# A minibinder against a bacterial 6-O-methylguanine DNA methyltransferase

The surface this binder covers is a patchwork of helices and loops, with an exposed tryptophan, two arginines and a leucine and histidine side by side. It belongs to a bacterial 6-O-methylguanine DNA methyltransferase, and the 88-residue minibinder meets it mainly through its second and third helices. All structures and binding effects here are computed, not measured.

Target sequence: MKNFRSLPNDQPKNTQDFYARVYDLVRLIPPGKVCTYGIIAEFLGAKSSSRMVGWALNCVIDRIDIPCHRVVNRNGDLTGKLHFAYPEQMKELLMSEHIQFIGESVDLQKHLWNPQEQDLIT

Starting binder sequence: MKTLKEMYDELFELYLEGKDSKEFEEKMDAAVEVYKKEMKEAGLVDIDDDDEEAVDDLFFEFMAEVQYLLRQEKKEYEAKKTGKPPNQ

The predicted pose of the binder on its target:
């Protein structure tokens, strides 16, 4: 569970393996923080596969144990909000975690979480 | 060449059947390329195809909107299938 480093020989073997790794990583995003599709894809060794991260999260948007609301685009925009039960729900969840916004976007300078800057290998 | 409406109708059929997510993903990817082309031709976006992050942002917005529409249409389809026809 703690070995999320993307290494050349640690590539996902298939789509289900990639999705599982996305879910495991997203579960690690702390409350009050967000990560981006691109950072998740890069960490998992699939930099050009940000769309695959989007697909993975779409499969589990209604799962309460996977904090999909903490995944935003590179600008902090809530591009996934229409997947939620109602469009405002994503922002409400983030605000309940004390996330600050600049207009309609998350203030990434305050709230960005980068798994490569964490010690996830033990 | 297929139109966005035709592609949407195909996505809806796959969505109703709950079939192979790979085929659904491939058709969504194809649909976003048509959407991007039409938006560029209409002058509504100016996206460099080599700017992968801008293309991905468009994809995320398009996917979320299309899937929202598919969910709403499925609810209407199932309500009509189980409810009495409003024929009057």

At the start, the binder's helix 2 lies against target Trp55 and forms salt bridges to target Arg51. Helix 3 touches both and also reaches the target's Arg74, Thr79, Leu82 and His83. Each mutant is made from, and compared with, the baseline, meaning the best design so far.

## 1. E25R

E25R, in the binder's helix 2, is predicted to strongly favor binding. Glu25 hydrogen-bonds to target Tyr19 and rests on target Trp55. Arginine gives up that bond but lies against the target's Met52 as well as Trp55, while binder Glu65 picks up target Leu82. A long, positively charged side chain probably suits the electron-rich methionine and tryptophan better than a carboxylate does. This mutant becomes the baseline.

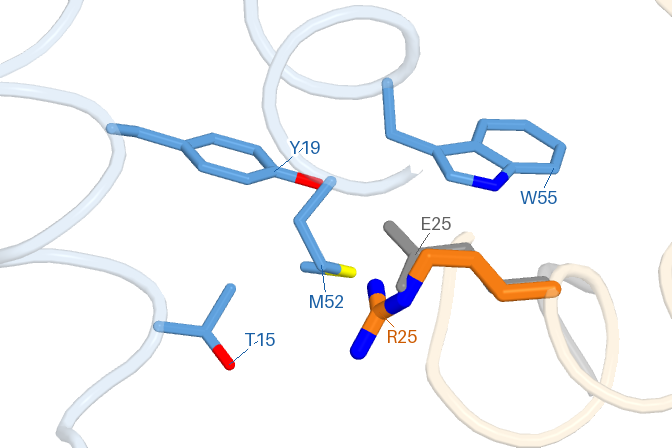
E25R beside target Tyr19, Met52 and Trp55, with the old side chain gray, the new one orange and target residues blue. Only one of the repeated predictions is pictured each time, with dashes for its possible hydrogen bonds; the text follows the consensus of the predictions, so the two can differ.

## 2. D57M

Consider D57M: predicted affinity falls far below the baseline. Asp57, in the binder's helix 3, hydrogen-bonds to Asn73 and forms a salt bridge with Arg74 in a target loop. Methionine has no charge and is a poor hydrogen-bond partner, which may explain the loss, but the mutant cannot be placed reliably enough to read its contacts.

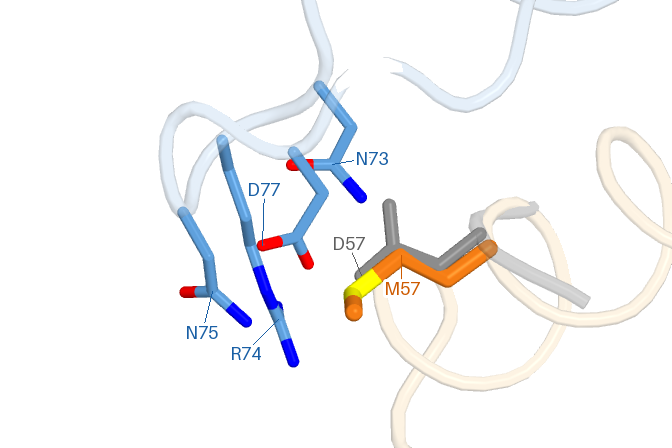
D57M with target Asn73, Arg74, Asn75 and Asp77.

## 3. F59I

The bottom line on F59I is much poorer predicted binding. From helix 3, binder Phe59 lies against target Arg51 and Trp55. With isoleucine, the modelled complex has no trustworthy arrangement. Presumably a shorter, β-branched side chain cannot replace the flat ring against these two residues.

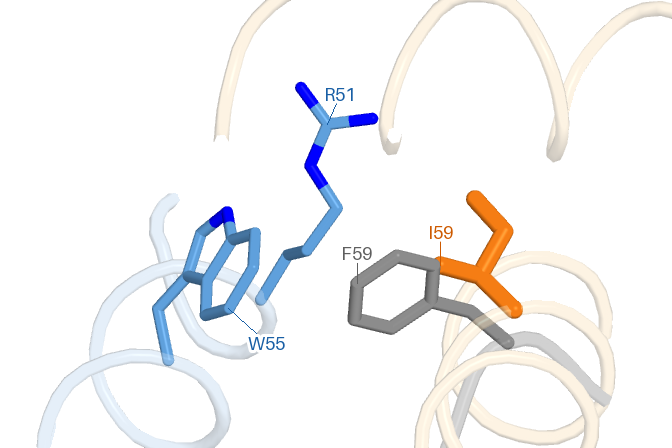
F59I with target Arg51 and Trp55.

## 4. E61N

Given E61N, we would expect diminished binding. Glu61 on the binder's helix 3 leans on target Thr79, whereas asparagine only grazes it. The shorter reach is a likely cause, though the lost charge could also matter.

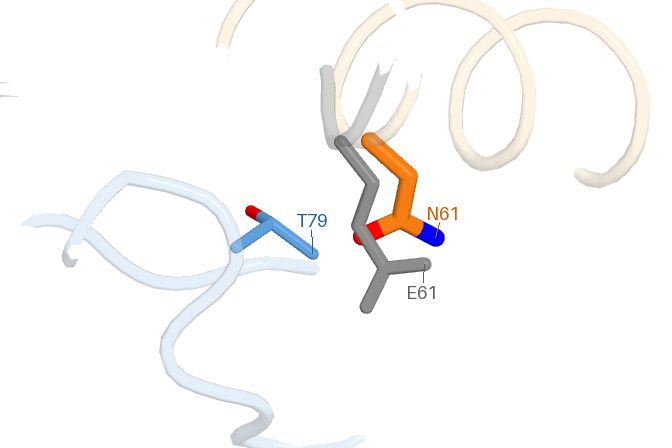
E61N beside target Thr79.

## 5. M63F

For this binder, M63F helps predicted binding. Met63 in helix 3 covers the target's Gly54 and Trp55; phenylalanine keeps Trp55 and trades Gly54 for target Asn58 and His83. Nearby, binder Ala64 gains target Gly80, and binder Gln67 exchanges its hydrogen bond to Asn58 for simple contact. The broad ring seems well shaped to span the two aromatic target residues. M63F joins E25R in the baseline.

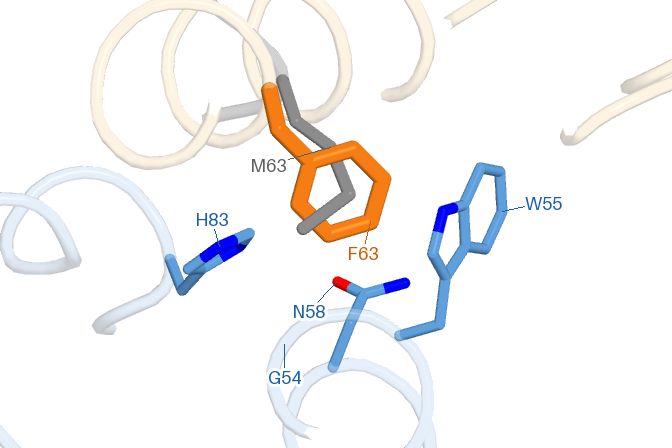
M63F among target Gly54, Trp55, Asn58 and His83.

## 6. E65L

E65L, in the binder's helix 3, has a neutral influence on computed binding. Glutamate and leucine both touch target Leu82, so making this contact more hydrophobic apparently adds little. The baseline keeps Glu65.

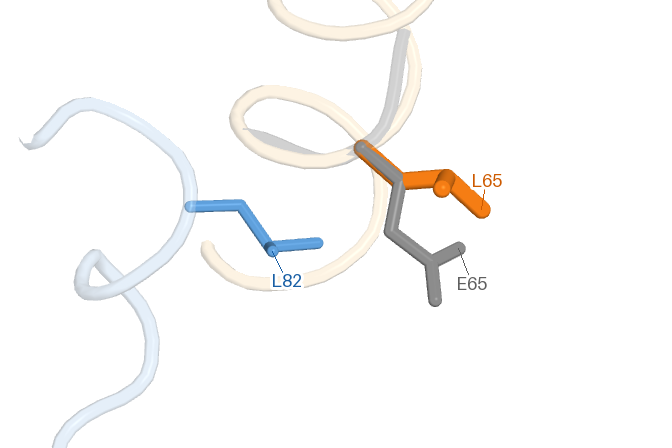
E65L beside target Leu82.

## 7. F63Q

Consider F63Q, which lowers predicted affinity. Binder Gln63 still reaches target Trp55 and His83 but lacks the ring's contact with target Asn58. Binder Gln67 returns to hydrogen bonding with Asn58, while binder Asp56 loses its hydrogen bond to target Ser50. A flexible amide probably fills this space less well than phenylalanine, which stays.

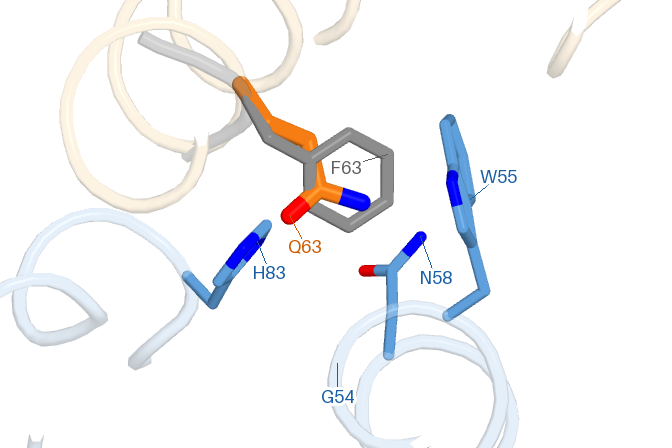
F63Q among target Gly54, Trp55, Asn58 and His83.

## 8. E53Y

For E53Y, the prediction comes down to poorer binding. Glu53 in the binder's helix 3 lies along target Arg74 and pairs with its charge. Tyrosine preserves the contact but not the salt bridge, suggesting that charge is what counts. A new contact between binder Asp20 and target Cys59 does not make up the difference.

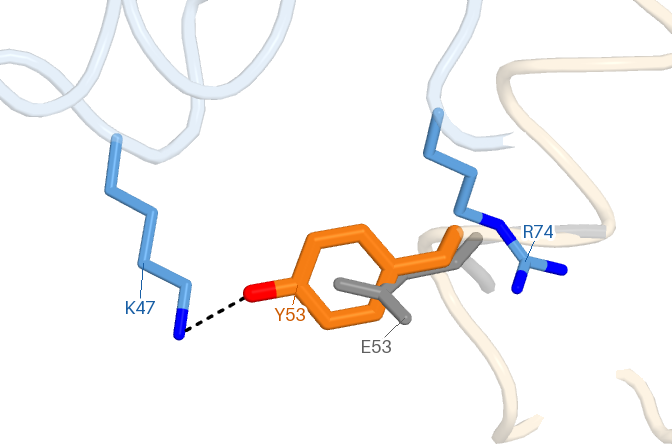
E53Y with target Lys47 and Arg74.

## 9. D57T

With D57T, binding is expected to be greatly diminished. Binder Thr57 hydrogen-bonds to target Asn73 but loses aspartate's packing and salt bridge with target Arg74. The loss comes even though binder Asp51 now pairs with that arginine. Taken with D57M, this points to a need for negative charge at this particular position.

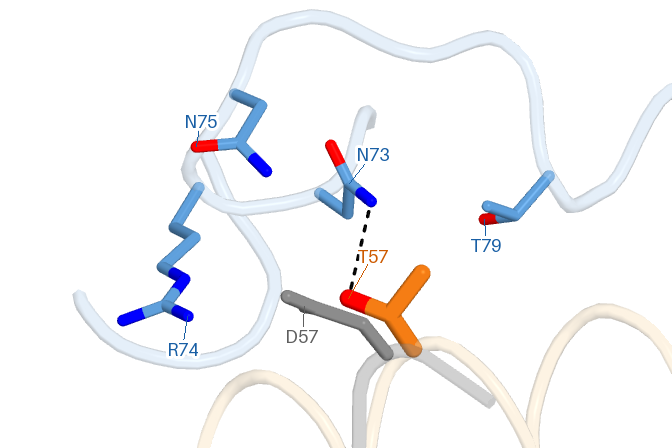
D57T with target Asn73, Arg74, Asn75 and Thr79.

## 10. F24Q

F24Q is predicted to help binding. At this helix 2 position, phenylalanine and glutamine both contact target Trp55. What changes is Asp20, in the preceding binder loop, which settles against the target's Trp55 and Cys59. Removing the bulky ring may let the loop come closer. The baseline now carries E25R+M63F+F24Q.

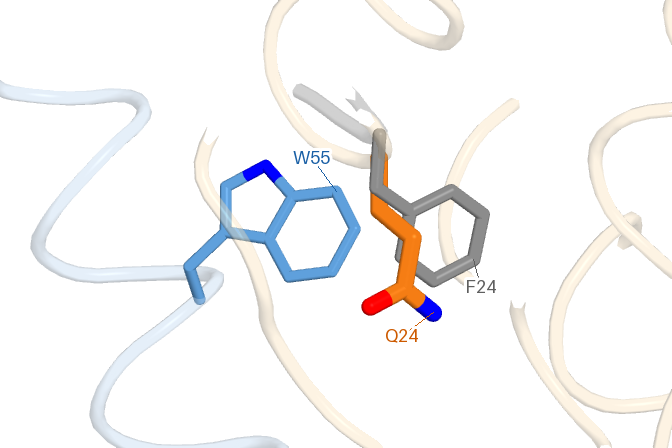
F24Q beside target Trp55.

## 11. R71W

R71W, late in the binder's helix 3, disfavors modelled binding. Arg71 donates a hydrogen bond to the backbone of target Leu82, while tryptophan finds no lasting contact with the target. The rigid indole probably cannot reproduce arginine's reach and geometry.

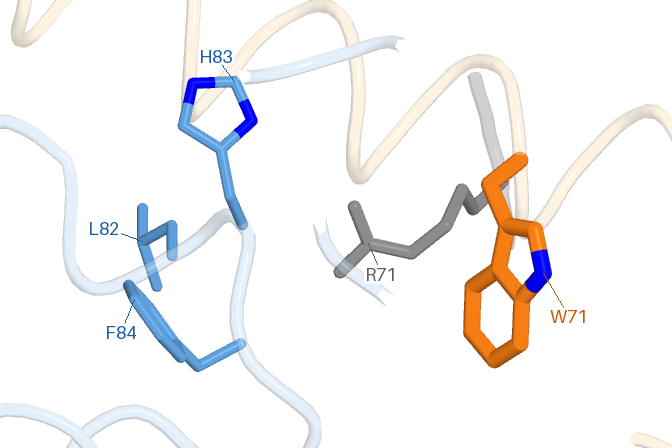
R71W near target Leu82, His83 and Phe84.

## 12. E65D

Take E65D: predicted affinity is neither appreciably raised nor lowered. The shorter acid still touches target Leu82, again suggesting a tolerant position. Binder Arg71 adds a hydrogen bond to the backbone of target Phe84 without evident benefit, and the baseline stands.

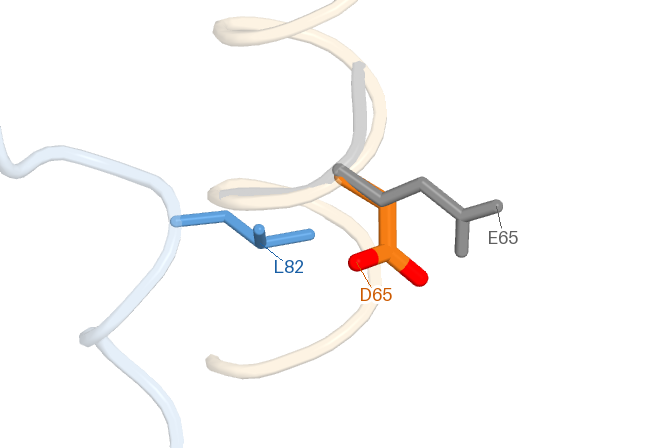
E65D beside target Leu82.

## 13. R25F

The upshot of R25F is poorer predicted binding. Like arginine, phenylalanine contacts target Met52 and Trp55. It also reaches target Arg51, which gains contacts with binder Glu33, Val55 and Asp56. However, binder Asp20 loses its hold on target Tyr19, hydrogen bond included, and on Trp55. That loosening of the loop may outweigh the gains.

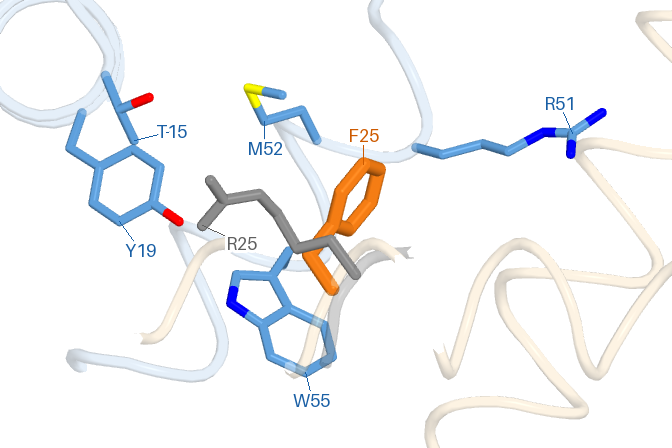
R25F with target Tyr19, Arg51, Met52 and Trp55.

## 14. A54G

Given A54G, expected binding is essentially unaltered. In the binder's helix 3, alanine and glycine alike only brush target Arg74, so the methyl group seems to contribute little to the interface. The baseline retains Ala54.

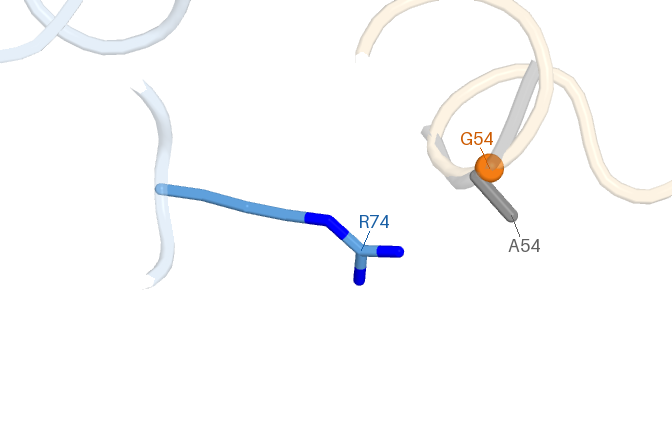
A54G near target Arg74.

## 15. E33Y

For this binder, E33Y is computed to be binding-neutral. Glu33 in helix 2 scarcely reaches target Arg51 in the baseline. Tyrosine hydrogen-bonds to that arginine, which also gains a salt bridge from binder Glu52 and packing from binder Asp56. These added contacts leave the flat result unexplained, and the mutation is not kept.

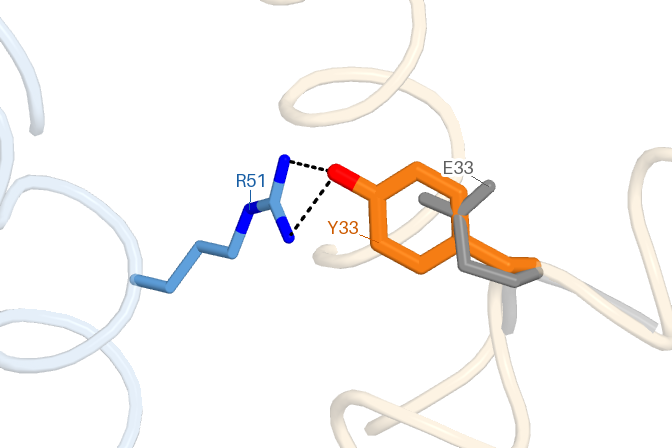
E33Y beside target Arg51.

## 16. K19Q

K19Q, in a binder loop, has a neutral influence on predicted binding. Lys19 merely skims the target's Trp55, Asn58 and Cys59, and glutamine skims the first two. There is probably little to gain or lose in so light a contact, and lysine stays.

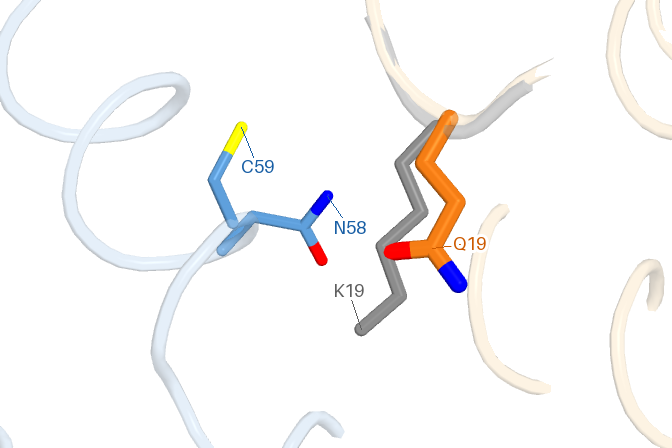
K19Q near target Asn58 and Cys59.

## 17. F59W

Consider F59W, which leaves modelled affinity about level with the baseline. Binder Phe59 now rests on target Arg51 alone; tryptophan keeps that contact and adds target Trp55. Binder Phe63 gains target Gly54, while binder Ala64 loses target Gly80. Set beside F59I, this suggests that either aromatic ring will serve. Phe59 remains.

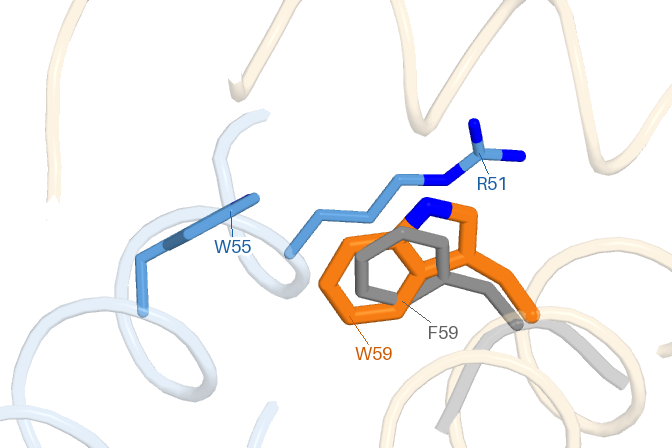
F59W with target Arg51 and Trp55.

## 18. E65P

The bottom line on E65P is far poorer predicted binding. Proline touches target Leu82 as glutamate does, but the binder's Glu61, Ala64 and Asp20 lose the target's Thr79, Gly80 and Trp55, respectively. Since leucine and aspartate are tolerated here, the backbone is the likely problem: proline lacks an amide hydrogen and may distort helix 3.

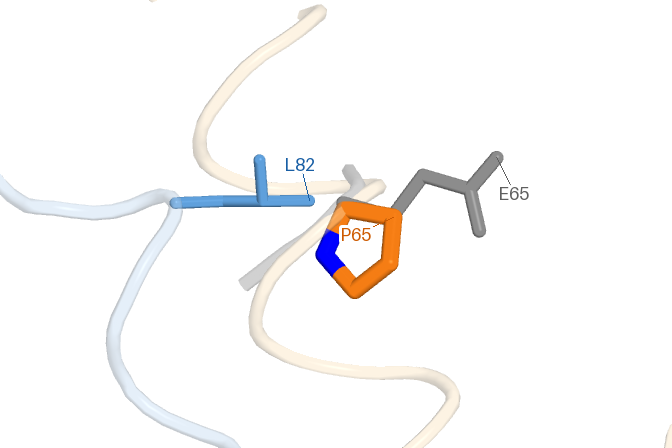
E65P beside target Leu82.

## The best design and what the target wants

The best design carries F24Q+E25R+M63F and is predicted to bind far better than the start, with a confidently modelled interface.

Final binder sequence: MKTLKEMYDELFELYLEGKDSKEQREKMDAAVEVYKKEMKEAGLVDIDDDDEEAVDDLFFEFFAEVQYLLRQEKKEYEAKKTGKPPNQ

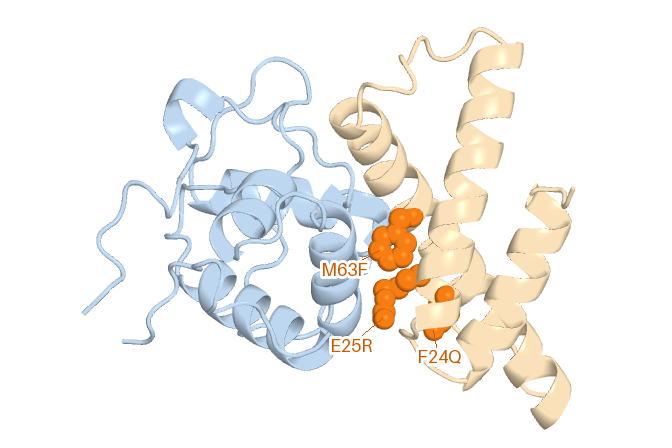
The whole final complex, with the target pale blue, the binder pale orange and the side chains of F24Q+E25R+M63F as orange spheres.

The predictions favor a binder that surrounds target Trp55, here with Asp20, Gln24, Arg25, Met28 and Phe63. Aromatic rings suit only some binder positions: phenylalanine is preferred at 63, and phenylalanine or tryptophan at 59 against target Arg51, but glutamine at 24 and arginine at 25 both outdo phenylalanine.

They also favor acids at binder positions 53 and especially 57, facing target Arg74, along with glutamate at 61 to reach target Thr79 and arginine at 71 for the backbone of target Leu82. Binder Asp29, Asp56 and Phe60 complete the modelled grip on target Arg51, though no mutant tests them. Binder positions 19, 33, 54 and 65 allow some variation. The changes to avoid, by these predictions, are neutralizing the acids at 53 and 57, removing the rings at 59 and 63, and putting proline into helix 3 at 65.